A nanobody against a bacterial YdhG-like protein

A tyrosine on a loop, flanked by a lysine and a glutamine, was the landmark of this site on a bacterial YdhG-like domain-containing protein. Nothing was measured in the lab: every structure and every outcome was computed.

Target: MSAPPRAVAAYYKALPSPQRETMLAMRERILSVIPDAVECIKYQMPTFVVEGVPLCGIMAHKRHVGYYPYSGRVLAQFPELIEKYGGTKAALHVPVDKPLPKATIAKLIRARRALG

Starting nanobody: QVQLVESGGGLVQAGGSLRLSCAVSGRTYSIYDMGWFRQAPGKEREFVATIHWDVGITLYADSVKGRFTISRDTAKNMVFLQMNSLKIEDTALYYCAVGYGFNDLEIYRVGGYTYWGQGTQVTVSS

The two are predicted to dock like this:
Amino acid sequence: MSAPPRAVAAYYKALPSPQRETMLAMRERILSVIPDAVECIKYQMPTFVVEGVPLCGIMAHKRHVGYYPYSGRVLAQFPELIEKYGGTKAALHVPVDKPLPKATIAKLIRARRALG
Amino acid sequence: QVQLVESGGGLVQAGGSLRLSCAVSGRTYSIYDMGWFRQAPGKEREFVATIHWDVGITLYADSVKGRFTISRDTAKNMVFLQMNSLKIEDTALYYCAVGYGFNDLEIYRVGGYTYWGQGTQVTVSS
Repeated sequence: MSAPPRAVAAYYKALPSPQRETMLAMRERILSVIPDAVECIKYQMPTFVVEGVPLCGIMAHKRHVGYYPYSGRVLAQFPELIEKYGGTKAALHVPVDKPLPKATIAKLIRARRALG
Repeated sequence: QVQLVESGGGLVQAGGSLRLSCAVSGRTYSIYDMGWFRQAPGKEREFVATIHWDVGITLYADSVKGRFTISRDTAKNMVFLQMNSLKIEDTALYYCAVGYGFNDLEIYRVGGYTYWGQGTQVTVSS
């Protein structure tokens, strides 16, 4: 796993526990699904980009971690995830100390890629 | 291509409010970032606010945070800028823009935006 760009690394370094550990675990899982992703800060959050297209982003909040699929049409396909975790059209609300499972991340990324 | 038409500018007293509108038409690959920029006489065009078209996440310049709100209506292909608590230094030509910037550095810059409107004038008087 290559080191993140400086701006992205600085984002994770500034986080409190348990957000930092949860976010780093989710980063690891996201990169395992899309190992060729380029990492950046967009809309003030770590964002994972493949061939110029943002496929997801993650952001630490006080009481949760947000998973952002960068499309209003991804989370609508998974009403069971919204019911389980909570969220909005823009973001799934992940427990601050329990990262999304890799299988869930893979489903979300697959759905996002299918939208183009 | 994409055409952008701003409206809603005008003359307003300091402390007042205005709402700018931007109509979006034409063909584009996908509209990812919609921004408002402004240019005062003798100054460079500067970032005001941006919104991700599809999901509605926003970003604001520090100078307008808490006073301005960007929003969009995807059904009507419109972007709005609600400007409250206006100050004399908000006087400028306001531009709507569509961009595909990779990161926040591009989102804050004119070069991160591909299509531009002609601008609408906002004049704030004392």

Numbering runs sequentially along each chain, without an antibody scheme. The nanobody's CDR1 and CDR2 gathered around that tyrosine, target Y43, and CDR2 also reached the loop at Y70 to G72. CDR3 lay along the strand from V38 to K42. Each mutant was made from the best design so far, the template, and compared with it. All edits were in the nanobody.

1. The sequence containing D33->S and I57->L was predicted to bind much more loosely, and no reliable complex emerged. In CDR1, D33 had formed a salt bridge with target K42 and a hydrogen bond to Y43, while I57 in CDR2 lay against Y43 and Y68. Serine has no charge to offer the lysine, a plausible cause, though the edits were not separated.

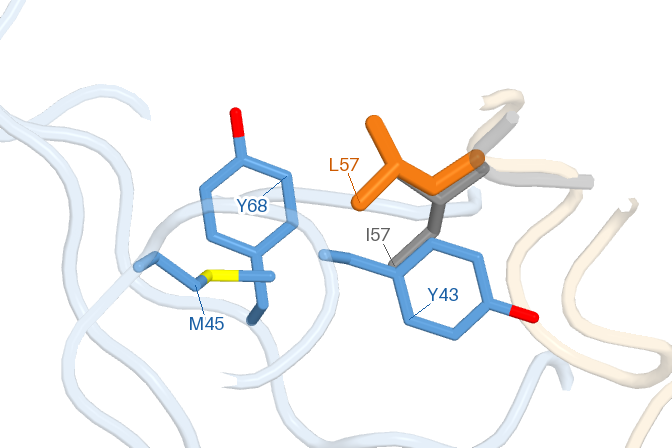
I57->L overlaid on the template's pose near target Y43, M45 and Y68, with the old side chain gray, the new one orange and target residues blue. Here and below, any dashes link polar atoms that lie close in one sampled model; the discussion ignores those that don't recur across predictions.

2. Predicted affinity fell sharply with F102->Y and N103->T, both in CDR3. F102 had rested on target V38, C40 and V49, with N103 also against C40. The mutant could not be placed with confidence. A hydroxyl may sit badly on that nonpolar patch, or branched threonine may have disturbed the loop.

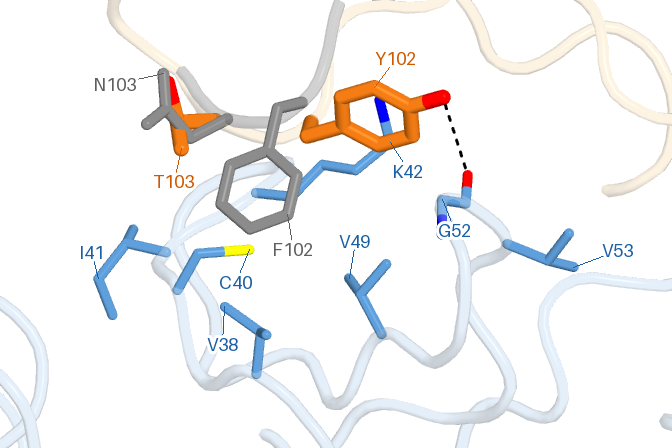
F102->Y and N103->T beside target V38, C40 and V49.

3. L59->K, in CDR2, was probably far looser than the template. The leucine had packed against target Y43 and Q44, and this edit alone left no dependable binding mode. I would infer that a flexible, charged side chain was a poor cover for the tyrosine ring.

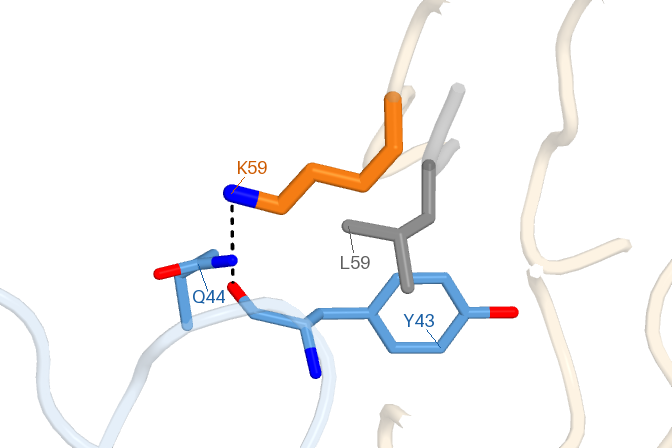
L59->K next to target Y43 and Q44.

4. With D104->Y and Y108->Q in CDR3, the nanobody was expected to bind more loosely. D104 had paired its backbone with target I41 and hydrogen-bonded to the backbone of Y43 and Q44. The tyrosine lay on V38, C40 and V49 instead, while nanobody F102 lost V38 and C40, and G101 lost its bond to K42. Y108 had only grazed Q44, and glutamine made no lasting contact, so the rearrangement more likely began at 104.

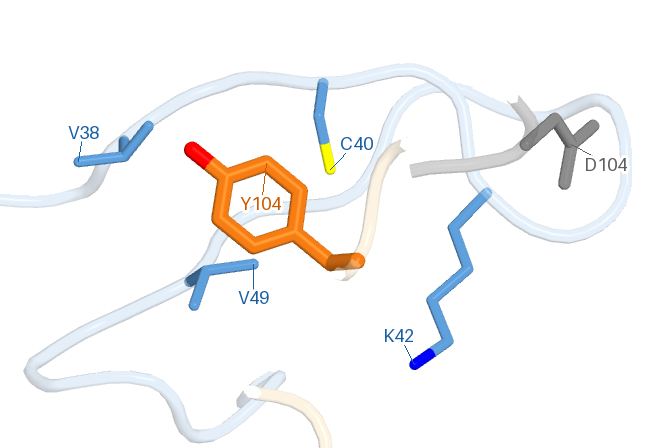
D104->Y near target V38, C40, K42 and V49, with the template overlaid on the new pose.

5. F102->W with N103->M severely compromised predicted affinity, leaving no credible arrangement. Both side chains grew where the originals had met target C40 and, for F102, the neighboring valines. Crowding was one possibility, but neither edit could be singled out.

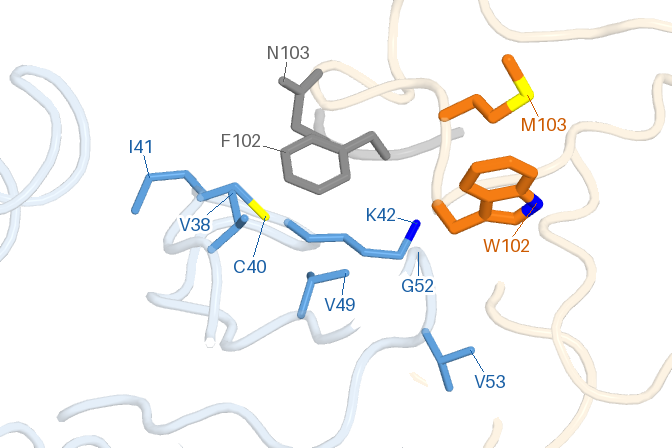
F102->W and N103->M by target V38, C40 and V49.

6. D33->L with I57->L was likely to be much weaker than the template, and again the pose was uncertain. Leucine at 33 was close to aspartate in size but could supply neither the salt bridge to target K42 nor the hydrogen bond to Y43. As in the first mutant, the edit at 57 clouded the attribution.

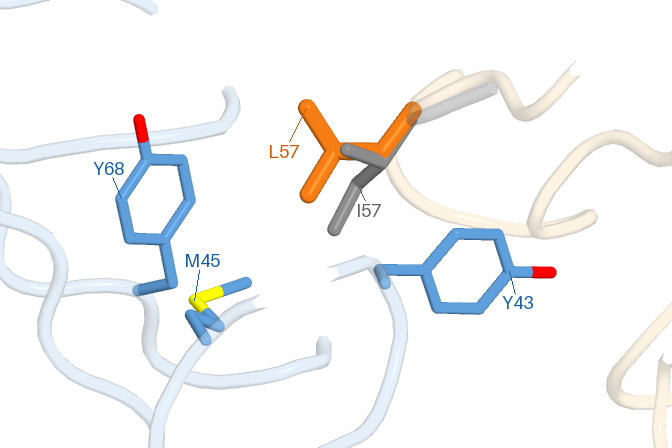
I57->L overlaid on the template's pose beside target Y43, M45 and Y68.

7. The mutant carrying D54->Y and I57->R was predicted to hold the target far less tightly, with no trustworthy complex. D54 in CDR2 had hydrogen-bonded to target S71 and the backbone of G72. The pair replaced that compact carboxylate with a ring and put a charge where isoleucine had met Y43 and Y68; either could have been costly.

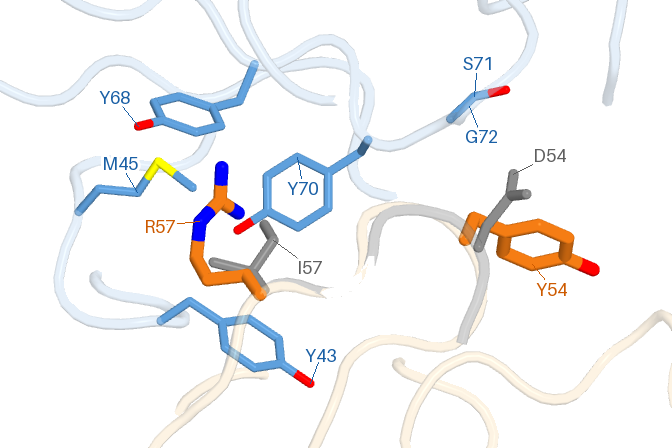
D54->Y and I57->R overlaid on the template's pose near target Y43, Y68, S71 and G72.

8. Computed affinity dropped steeply for L59->F with F102->L, and the nanobody found no convincing position. Both edits kept hydrophobic character, one beside target Y43 and Q44, the other over V38, C40 and V49. Shape therefore seemed to matter at one or both places.

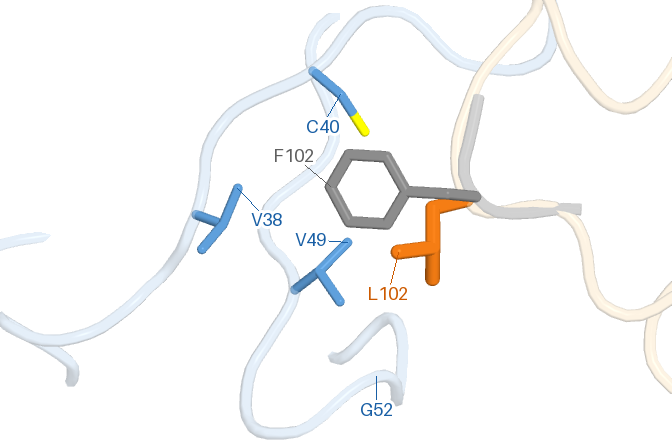
F102->L against target V38, C40 and V49.

9. D54->K with L59->F was probably much looser than the template. Lysine reversed the charge facing target S71 and G72, close to the positive R73, while phenylalanine added bulk by Y43. Repulsion or crowding was conceivable, but there was no firm pose to tell them apart.

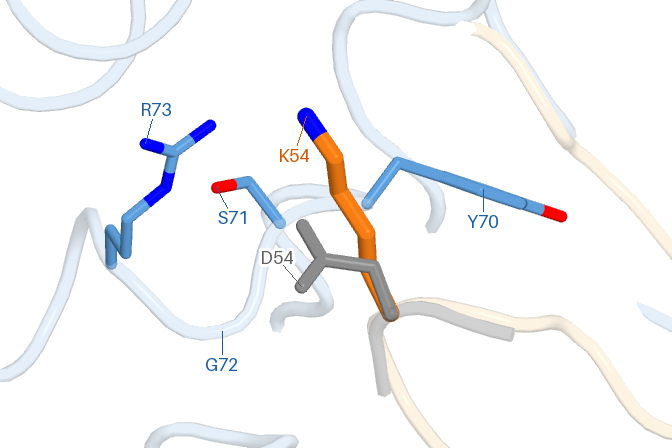
D54->K overlaid on the template's pose by target Y70, S71, G72 and R73.

10. The sequence containing Y32->Q and N103->D was predicted to bind more tightly, and it became the template. Position 32 in CDR1 exchanged a glancing contact with target R112 for one with Y43, and D103 packed on C40 as the asparagine had. Added negative charge near target K42 may have helped, but the contacts did not explain the gain or assign it to either edit.

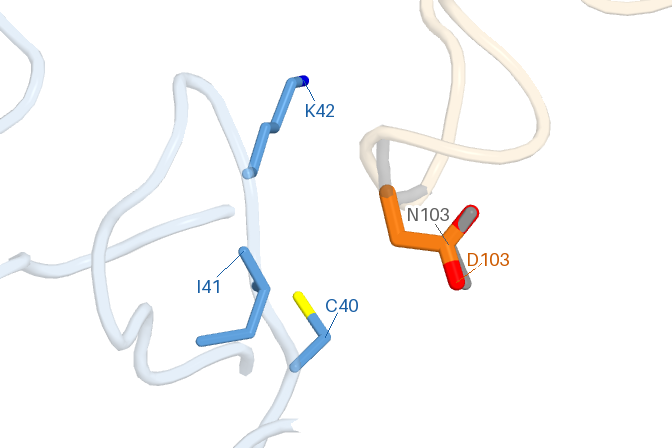
N103->D beside target C40, I41 and K42.

11. Predicted affinity was badly compromised by I51->V with D104->V. Position 51 in CDR2, formerly just brushing target Y43, gained a backbone hydrogen bond to it. V104, however, gave up the bonds to I41, Y43 and Q44 and settled on C40 and V49. Nanobody G101 lost target K42, F102 lost V38, and I57 lost Y70. The resemblance to the fourth mutant suggested that aspartate at 104 kept CDR3 in register along the strand.

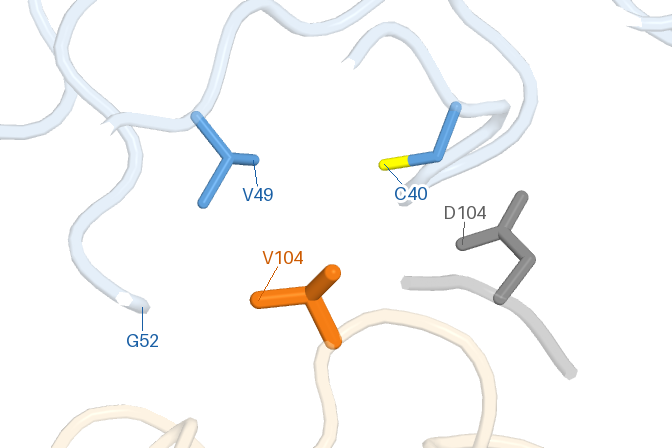
D104->V near target C40, V49 and G52, with the template overlaid on the new pose.

12. G101->P, in CDR3, was probably tighter than the template and was carried forward. Proline kept the glycine's backbone hydrogen bond to target K42, and over in CDR2, D54 recovered its bond to S71, which had lapsed in the template. With no new contact of its own, the proline may have worked by stiffening the loop in a suitable shape.

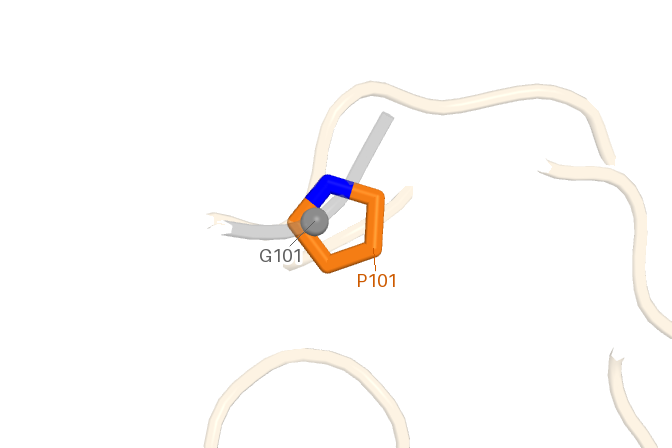
G101->P, with no target residue close enough to be drawn.

13. With V55->A and I57->L in CDR2, the nanobody was expected to bind more tightly, and both edits joined the template. Alanine kept target Y70 and S71 but let go of A90. Leucine added M45 and Y68 to the Y43 and Y70 contacts that isoleucine was then making. Nanobody D54 also gained a backbone hydrogen bond with G72 and a salt bridge with R73, as though the pair had let the loop seat more closely. Leucine's acceptance here pointed toward D33 as the cause in the first and sixth mutants, although the background had changed.

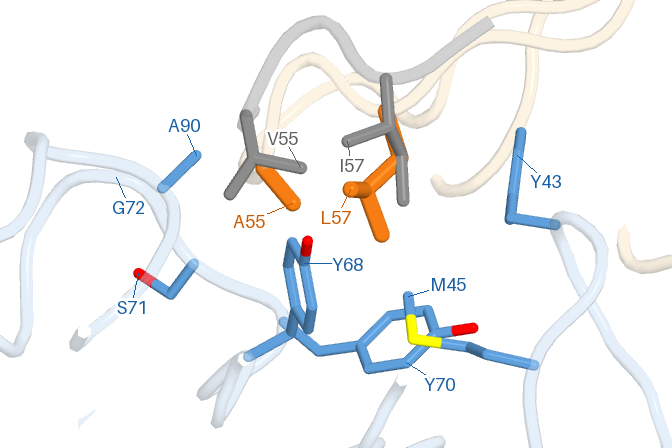
V55->A and I57->L among target Y43, M45, Y68, Y70 and S71.

14. Predicted affinity was essentially unaltered by Q32->E with Y100->R, so the template stayed. Q32 had only skimmed target K42 and G52 to P54, and glutamate held no steady contact. Neither did position 100 in CDR3, before or after. Both seemed too peripheral for the new charges to count.

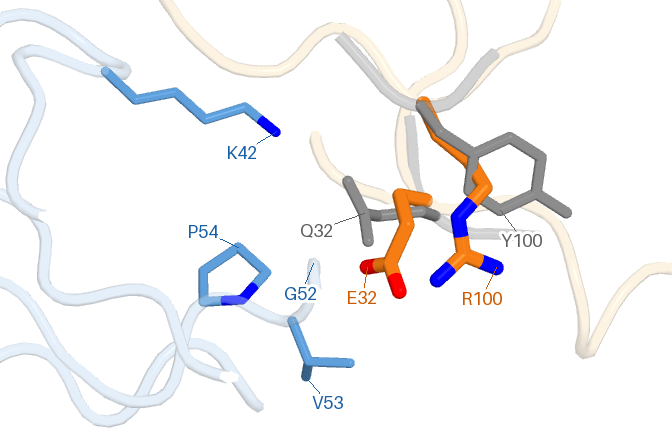
Q32->E and Y100->R near target K42, G52, V53 and P54.

15. I51->L with L57->K was probably far weaker than the template and yielded no reliable complex. I51 had scarcely met target Y43, whereas L57 had nestled among Y43, M45, Y68 and Y70. A charge in that aromatic, nonpolar cluster was the likelier problem, echoing arginine at 57, though the edit at 51 could have contributed.

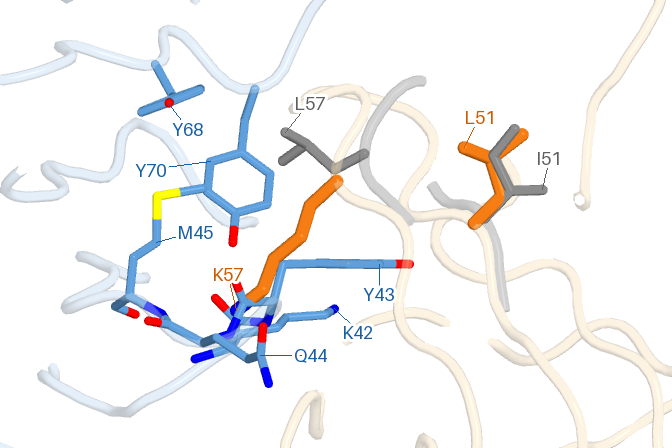
I51->L and L57->K overlaid on the template's pose near target Y43, M45, Y68 and Y70.

16. The sequence containing A55->L and L57->T was predicted to bind much more loosely. Leucine at 55 kept target Y70 and reached Y68 and A90, but lost S71. Threonine at 57 retained only Y43. Moving bulk from 57 to 55 apparently left the cluster around M45 poorly filled.

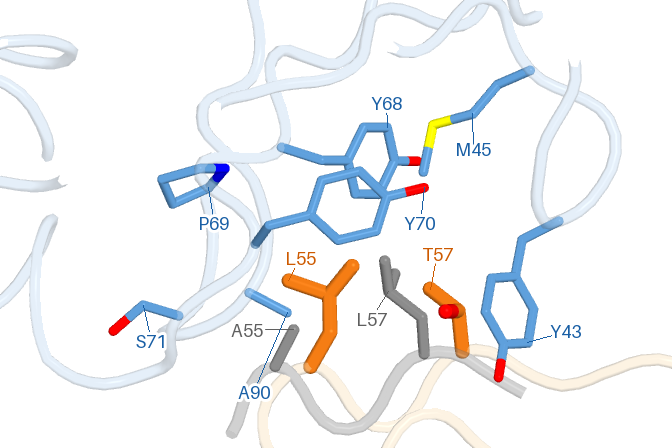
A55->L and L57->T among target Y43, M45, Y68, Y70 and A90.

17. D54->S alone caused a large loss of computed affinity, and the pose became uncertain. The aspartate had bonded to target S71 and G72 and formed a salt bridge with R73. Serine, shorter and neutral, presumably could not sustain that network, which also fitted the tyrosine and lysine results here.

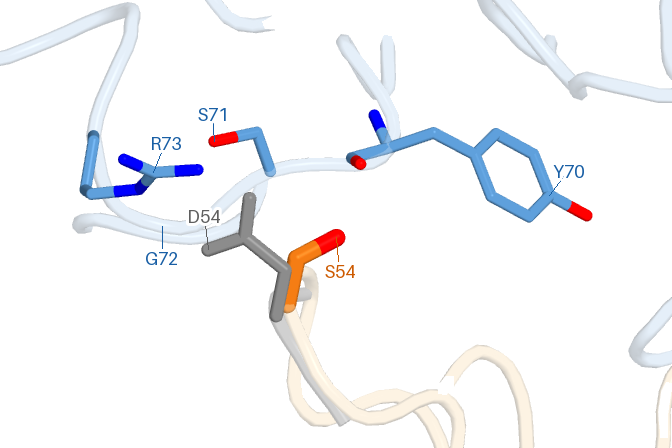
D54->S overlaid on the template's pose by target S71, G72 and R73.

The best design was the thirteenth mutant, carrying Y32->Q, V55->A, I57->L, G101->P and N103->D. It was predicted to bind far better than the starting nanobody, with a confidently modelled interface.

Final nanobody: QVQLVESGGGLVQAGGSLRLSCAVSGRTYSIQDMGWFRQAPGKEREFVATIHWDAGLTLYADSVKGRFTISRDTAKNMVFLQMNSLKIEDTALYYCAVGYPFDDLEIYRVGGYTYWGQGTQVTVSS

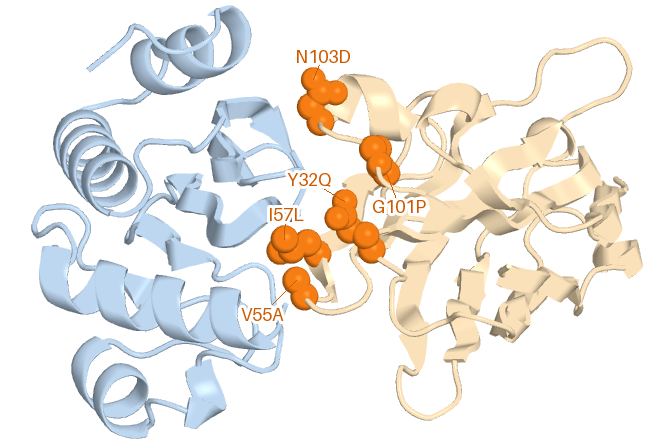
The final complex, with the target pale blue, the nanobody pale orange and the side chains that differ from the start as orange spheres.

For this target, the predictions favored a binder that enclosed Y43 and placed aspartates at the polar spots around it. Nanobody D54 served the S71 to R73 loop, D33 paired with K42, and D104 engaged the backbone at I41, Y43 and Q44. The evidence was most direct for D54, the only one of these edited alone.

The nonpolar surfaces favored particular shapes: leucine at nanobody 57 among target Y43, M45, Y68 and Y70, paired with a small alanine at 55; leucine at 59 against Y43 and Q44; and phenylalanine at 102 over V38, C40 and V49. Nanobody T50, H52 and I107 completed the cover on Y43 but were never varied. Proline was preferred to glycine at 101, and aspartate at 103 arrived with glutamine at 32 in a shared gain.

The predictions argued against replacing D33, D54 or D104, putting positive charge at 57 or 59, and shifting bulk from 57 to 55. Every mutant that altered F102 also fared poorly, though always with a second edit.